Edits to a nanobody against a glyoxalase/bleomycin resistance protein/dioxygenase

The target is a glyoxalase/bleomycin resistance protein/dioxygenase, with the sequence: MVKKVDHIGIAVSNLDDALEFYEKVLGMSLQGIEIVEEQKVKVAFLPIGDTEIELLESTDKEGPIAKFIEKKGEGIQHIAYRVDDIEKALEEMRQKGIRLIDEKPRYGAGGAKIAFLHPKSTKGVLVELCQRD

The starting nanobody, numbered sequentially along its chain, is: QVQLQESGGGLEQPGGSLRLSCATSGVTGSIIISGWYRQAPGKQRELVATFSKGGSTYYADFVEGRFTISRDNAKNTVYLQMNGLRPEDTAVYYCHAYLRGSGGGPGGSYWGQGTQVTVSS

The two are predicted to dock like this:
Amino acid sequence: MVKKVDHIGIAVSNLDDALEFYEKVLGMSLQGIEIVEEQKVKVAFLPIGDTEIELLESTDKEGPIAKFIEKKGEGIQHIAYRVDDIEKALEEMRQKGIRLIDEKPRYGAGGAKIAFLHPKSTKGVLVELCQRD
Amino acid sequence: QVQLQESGGGLEQPGGSLRLSCATSGVTGSIIISGWYRQAPGKQRELVATFSKGGSTYYADFVEGRFTISRDNAKNTVYLQMNGLRPEDTAVYYCHAYLRGSGGGPGGSYWGQGTQVTVSS
């Protein structure tokens, strides 16, 4: 089923400010920035080992990252697990009684196929299933 | 082997233009982000512009609308059109590709050898 932690998404109020911490204090390297218009988010990619930190700044005060920060402050917004076949994984989750946010895959940052599981079924963590090419 | 090959650097006058090209070969996975970085003498390398797989672009603040990144998918080539050049733009410009592996393909960060851009003062 899941193979590895694909990435951890971290909600931040200001991307440039957060990058100062991750690059200068933690010594990580920014590998790119992408604006994902459909999700109203600016994403910074910070790989480490065989996983990745994704810093998420909202581009819209009504977007999901802005609403997350409004309710919970800055912090880990989701954890993404890599799967080989997301449609099959979603079918297995449904058969196991897991509540789905996304009934079908959609596209996320970096062009990955993604789907979210509802925190009510995941012990309170927003879980993303993520398939790469 | 992923290979990035830059061209188009050179000497220009302030206010002039240059177009950098980066041809990509050997990719067996998916390039998530293509981009240009620069490094001036005595400075750290800094991001100039990126072009995502989905077509989104991002520019560093110092670009101030003067540069445009674009991609020709048929040629597997990424361009940086540089207009309104200033002496402060003098640097080695590096093409960059970030891949994140899928289906067993290796991921990683790949760089060209760099092309010198010099803007006379």

All structures and binding outcomes here are computed predictions, and none is measured experimentally.

Introducing Tyr58 to Arg in the binder's CDR2 gives a large decline in predicted binding. The tyrosine rests against target Ile33, whereas the mutant has no reliable modelled pose. A flexible, charged side chain is probably a poor substitute for a ring on this nonpolar surface.

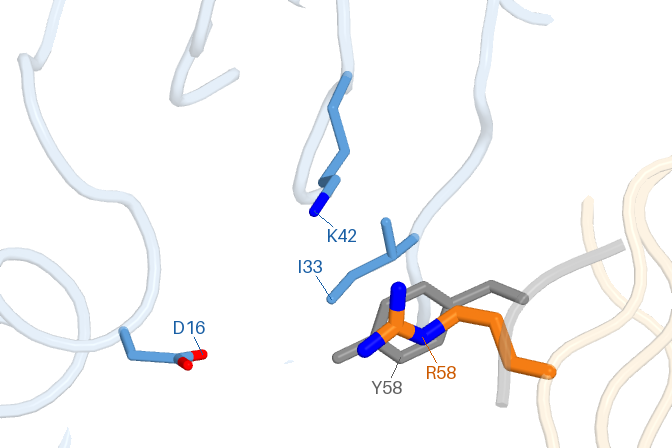
Tyr58 to Arg, with the old side chain gray, the new one orange, and target Asp16, Ile33 and Lys42 blue. Here and below, any dashes link polar atoms that lie close in one sampled model; the text follows the consensus of the predictions, so the two can differ.

Following Tyr58 to His, the modelled complex shows impaired binding, though less severely than with arginine. Again the binder cannot be placed with confidence. Histidine keeps a ring, but may be too small and polar to cover target Ile33.

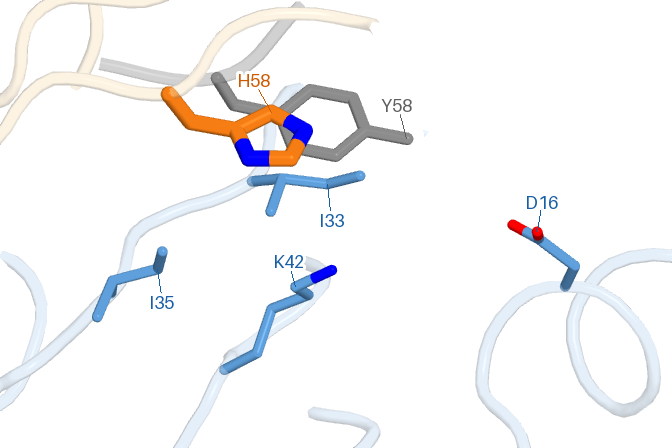
Tyr58 to His, with target Ile33, Ile35 and Lys42.

The Tyr98 to Ser mutant, in CDR3, is predicted to bind far less strongly than the working design, which is still the starting sequence. Tyr98 lies against target Gln31, Phe45 and Pro47 and hydrogen bonds to Glu52. No dependable pose emerges with serine, which keeps a hydroxyl but presumably lacks the reach and surface for either role.

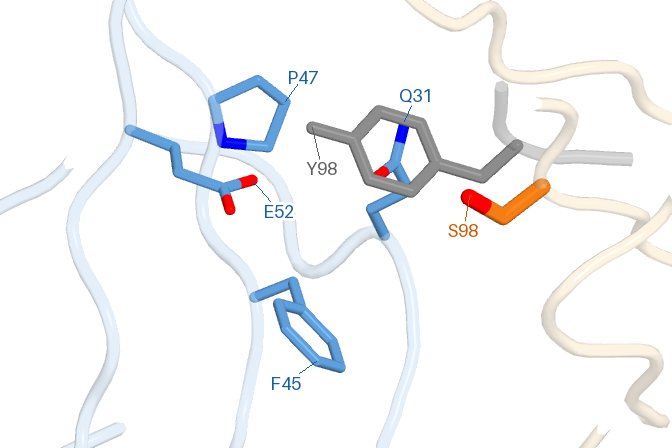
Tyr98 to Ser, with target Gln31, Phe45, Pro47 and Glu52.

With Ser52 to Lys in CDR2, the complex seems much more loosely bound in the prediction. The serine sits against target Glu34, and the mutant's placement is uncertain. Lysine could in principle pair with that glutamate, but the site may be too cramped for it.

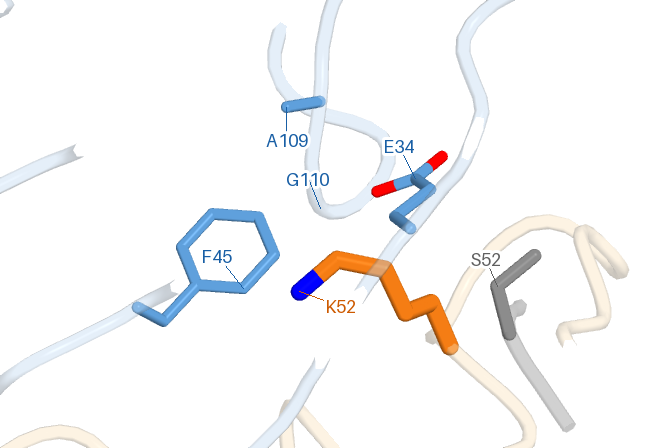
Ser52 to Lys, with target Glu34, Phe45, Ala109 and Gly110.

Introducing Gly107 to Pro in CDR3 improves predicted binding, and this mutant becomes the working design. Neither residue makes a steady target contact at this stage, and binder Ser102 loses its hydrogen bond to the backbone of target Asp133. The contacts therefore do not explain the gain, although proline may usefully stiffen this glycine-rich loop.

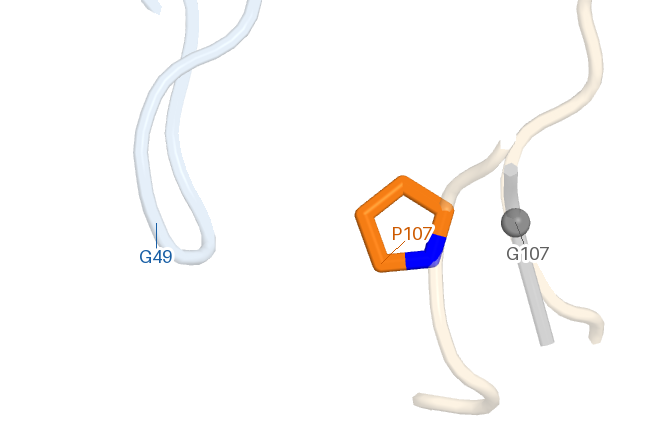
Gly107 to Pro, with target Gly49.

Following Ser109 to Asn in CDR3, the complex shows greatly impaired predicted binding. Ser109 hydrogen bonds to target Gln31, while the mutant yields no trustworthy pose. Asparagine can also form hydrogen bonds, so its greater size or different geometry is the likely obstacle.

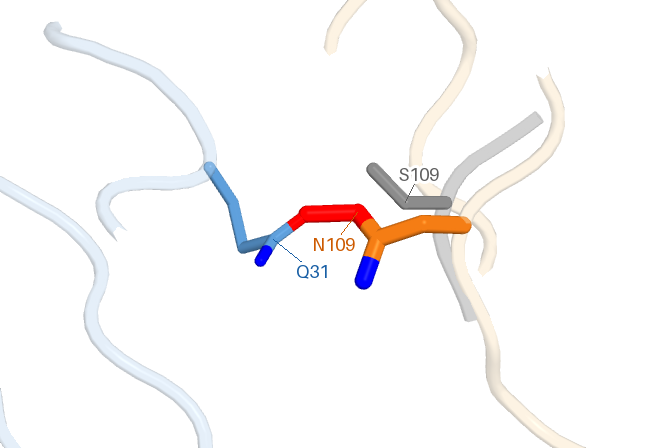
Ser109 to Asn, with target Gln31.

The Ser102 to Gly mutant, in CDR3, is predicted to bind more strongly than the working design, and the edit is kept. Where the serine no longer had a steady contact, glycine forms a backbone-to-backbone hydrogen bond with target Asp133. Binder Tyr98 and Arg100 also gain packing against target Glu52, and Arg100 adds a hydrogen bond to the backbone of target Asp6. Removing the side chain may let the loop settle closer.

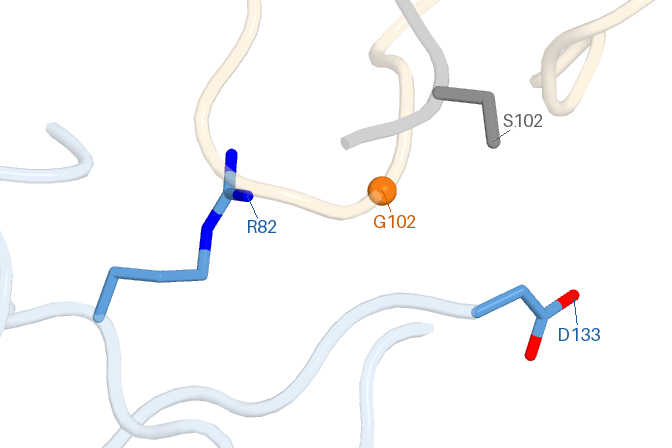
Ser102 to Gly, with target Arg82 and Asp133.

With Gly104 to Asp in CDR3, the modelled complex seems much more tightly bound, and the edit joins Pro107 and Gly102 in the working design. Position 104 keeps its backbone hydrogen bond to target Lys4, and binder Gly105 gains one to the same residue. The aspartate forms no steady salt bridge, but its charge may suit the nearby target lysines, or it may steady the loop's shape.

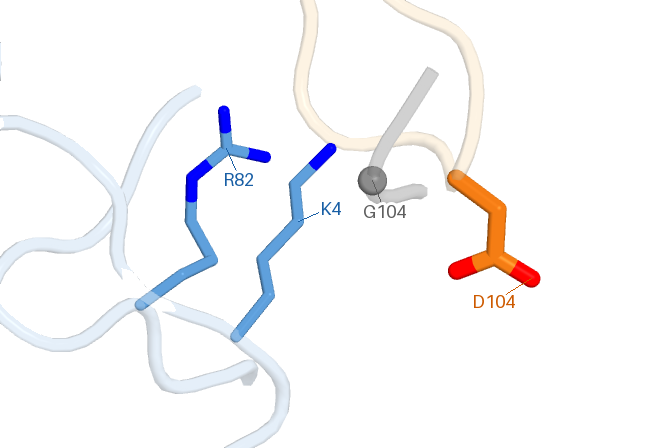
Gly104 to Asp, with target Lys4 and Arg82.

Introducing His96 to Gln in CDR3 brings a steep decline in predicted binding. Histidine both hydrogen bonds to target Gln31 and packs against it, whereas glutamine bonds to its side chain and backbone without the packing. Elsewhere, binder Ser52 and Gly101 lose hydrogen bonds to target Glu34 and Arg82, respectively, and binder Tyr98 loses its packing against Glu52. The ring may help seat the wider interface.

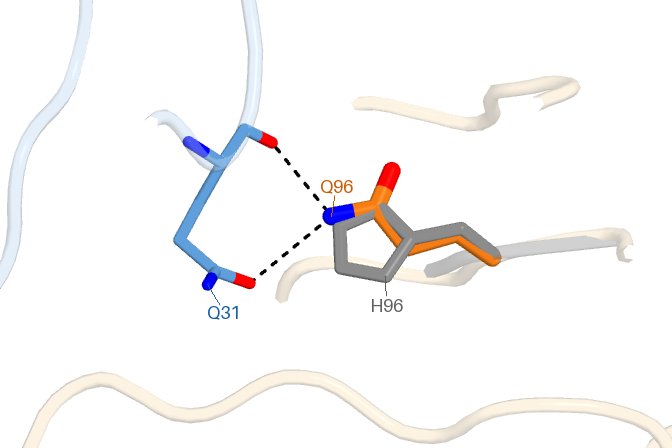
His96 to Gln, with target Gln31.

Following Ile32 to Ser in CDR1, the modelled complex shows sharply impaired binding. Isoleucine touches target Gly110, but serine has no stable contact. Binder Ile33 and Arg100 find new packing, yet Arg100 loses both its salt bridge and its hydrogen bond to target Asp6, and binder Tyr98 no longer packs against Glu52. The nonpolar bulk at position 32 probably helps hold these residues in place.

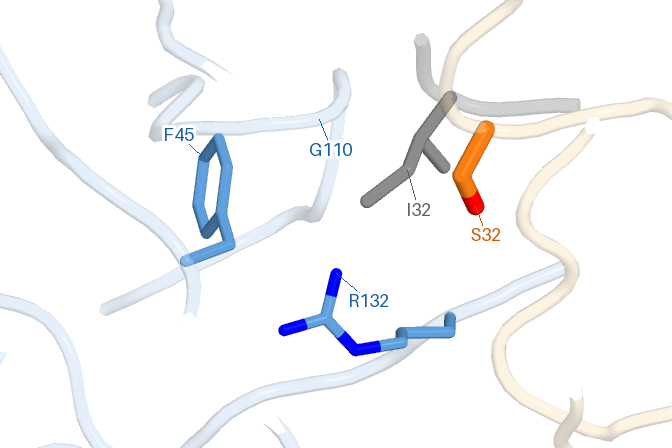
Ile32 to Ser, with target Phe45, Gly110 and Arg132.

The Gly101 to Asn mutant, in CDR3, is expected to bind far less strongly than the working design. The glycine's backbone hydrogen bond to target Arg82 disappears, and asparagine puts nothing in its place. Binder Asp104 gains a salt bridge with target Lys3, but binder Ser52, Tyr98 and Arg100 each lose a contact. The loop may need a backbone shape that glycine adopts more easily.

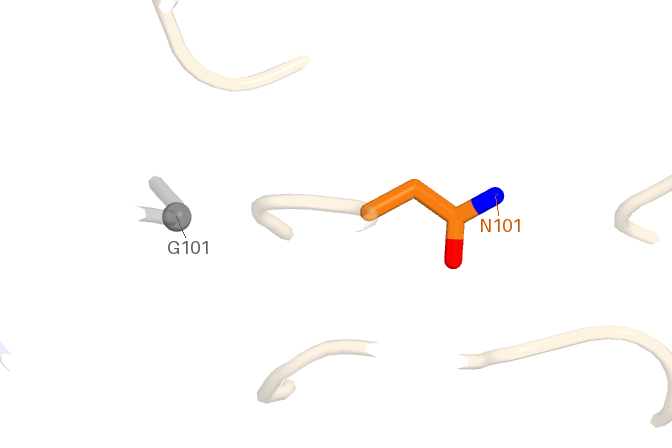
Gly101 to Asn, with the old binder laid onto the new pose and no target residue close enough to draw.

With Tyr58 to Trp, the complex seems about as tightly bound in the prediction, and the tyrosine stays. Tyr58 now lies against target Ile33 and Lys42, while tryptophan keeps Ile33 and trades Lys42 for Ile35. Binder Leu47 gains packing against target Gly32 and binder Asp104 pairs with target Lys3, without net benefit. A large aromatic ring appears to supply what arginine and histidine cannot.

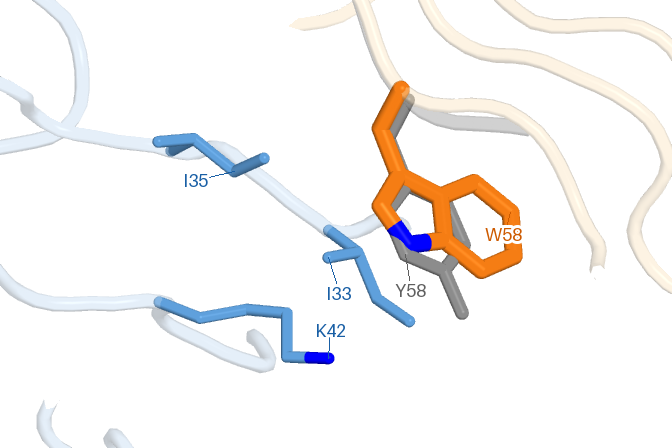
Tyr58 to Trp, with target Ile33, Ile35 and Lys42.

Introducing Gly103 to Glu in CDR3 causes a large drop in predicted binding. The glycine backbone hydrogen bonds to target Arg82, whereas glutamate only grazes Arg82 and Lys3. Binder Gly102 and Gly105 also lose their bonds to target Asp133 and Lys4, respectively. Complementary charge apparently cannot make up for disturbing this run of backbone contacts.

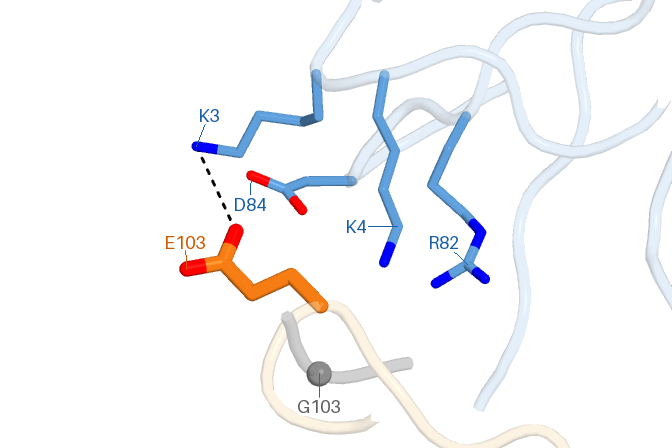
Gly103 to Glu, with target Lys3, Lys4, Arg82 and Asp84.

Following Gly102 to Tyr, the complex shows impaired predicted binding. The backbone hydrogen bond with target Asp133 is lost, and the ring finds no lasting contact. Together with the serine result, this suggests that the position works best without a side chain.

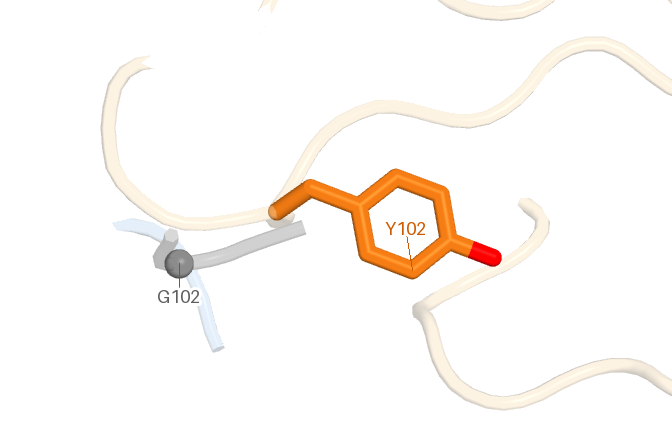
Gly102 to Tyr, with the old binder laid onto the new pose and no target residue within drawing range.

The Gly105 to Gln mutant, in CDR3, is predicted to bind much less strongly than the working design. Gly105 bonds to target Lys4 through its backbone, and the mutant cannot be positioned reliably. A side chain here may crowd the loop or restrict its turn.

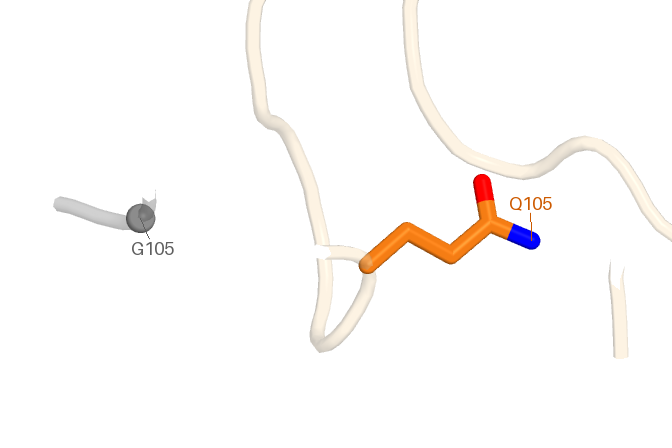
Gly105 to Gln, with the mutant laid onto the earlier design's pose and no target residue near enough to draw.

With Tyr58 to Phe, the modelled complex seems about as tightly bound, so the working design is unchanged. Phenylalanine retains the contacts with target Ile33 and Lys42 and adds Ile35. The tyrosine hydroxyl thus appears dispensable.

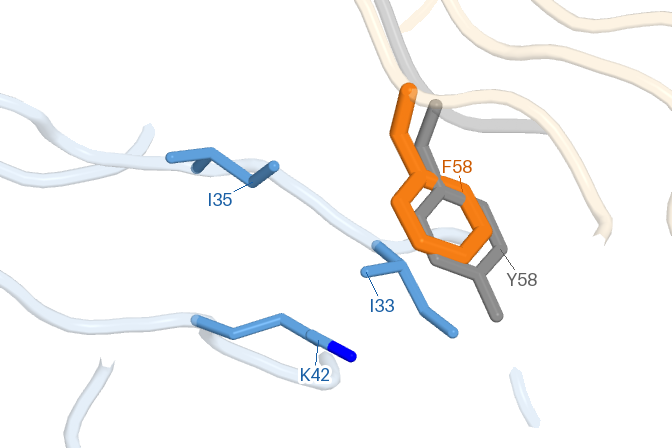
Tyr58 to Phe, with target Ile33, Ile35 and Lys42.

Introducing Tyr98 to Leu produces a large decline in predicted binding. Tyrosine contacts target Gln31, Phe45, Pro47 and Glu52, hydrogen bonding to the last, while the mutant has no credible pose. Since neither serine nor leucine substitutes, the site probably needs the aromatic ring, perhaps with its hydroxyl.

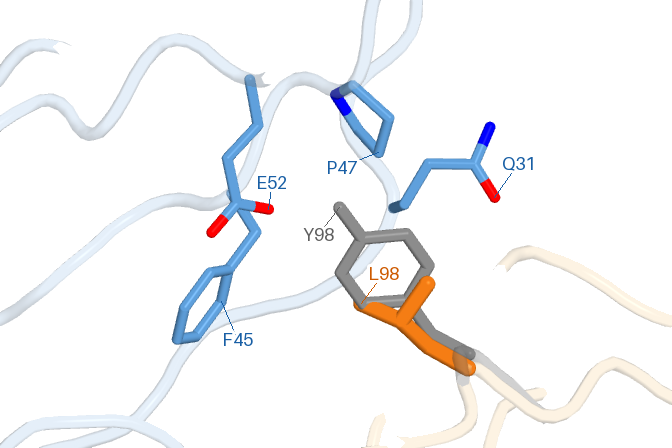
Tyr98 to Leu, with target Gln31, Phe45, Pro47 and Glu52.

The best design overall carries Ser102 to Gly, Gly104 to Asp and Gly107 to Pro, and is predicted to bind far better than the starting nanobody. Its interface is modelled with confidence, and binder Pro107 now rests against target Pro47 and Asp50. Its sequence is: QVQLQESGGGLEQPGGSLRLSCATSGVTGSIIISGWYRQAPGKQRELVATFSKGGSTYYADFVEGRFTISRDNAKNTVYLQMNGLRPEDTAVYYCHAYLRGGGDGPPGSYWGQGTQVTVSS

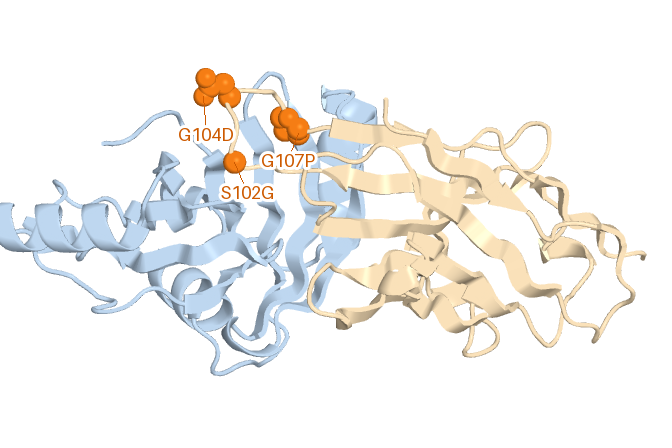
The final complex, with the target pale blue, the binder pale orange and the side chains that differ from the start as orange spheres.

The predictions favor a binder that covers the target's exposed strands with rings and small polar residues. On the binder, this means tyrosine at 98 against target Phe45, Pro47 and Glu52, and tyrosine, phenylalanine or tryptophan at 58 over target Ile33. Binder His96 and Ser109 suit target Gln31, Ser52 suits Glu34, and the nonpolar Ile32 suits Gly110. Binder Arg100 forms salt bridges with target Asp6 and Glu52, and binder Lys53 with Asp133, although neither position is varied here.

In CDR3, the predictions favor glycine at 101, 102, 103 and 105, where the backbone bonds to target Arg82, Asp133 and Lys4, together with aspartate at 104 and proline at 107. They disfavor side chains at those four glycines, the loss of rings at 96 and 98, small polar replacements at 32, larger residues at 52 and 109, and charged or smaller polar groups at 58. An opposite charge nearby on the target is not enough to justify an edit that disturbs the fit.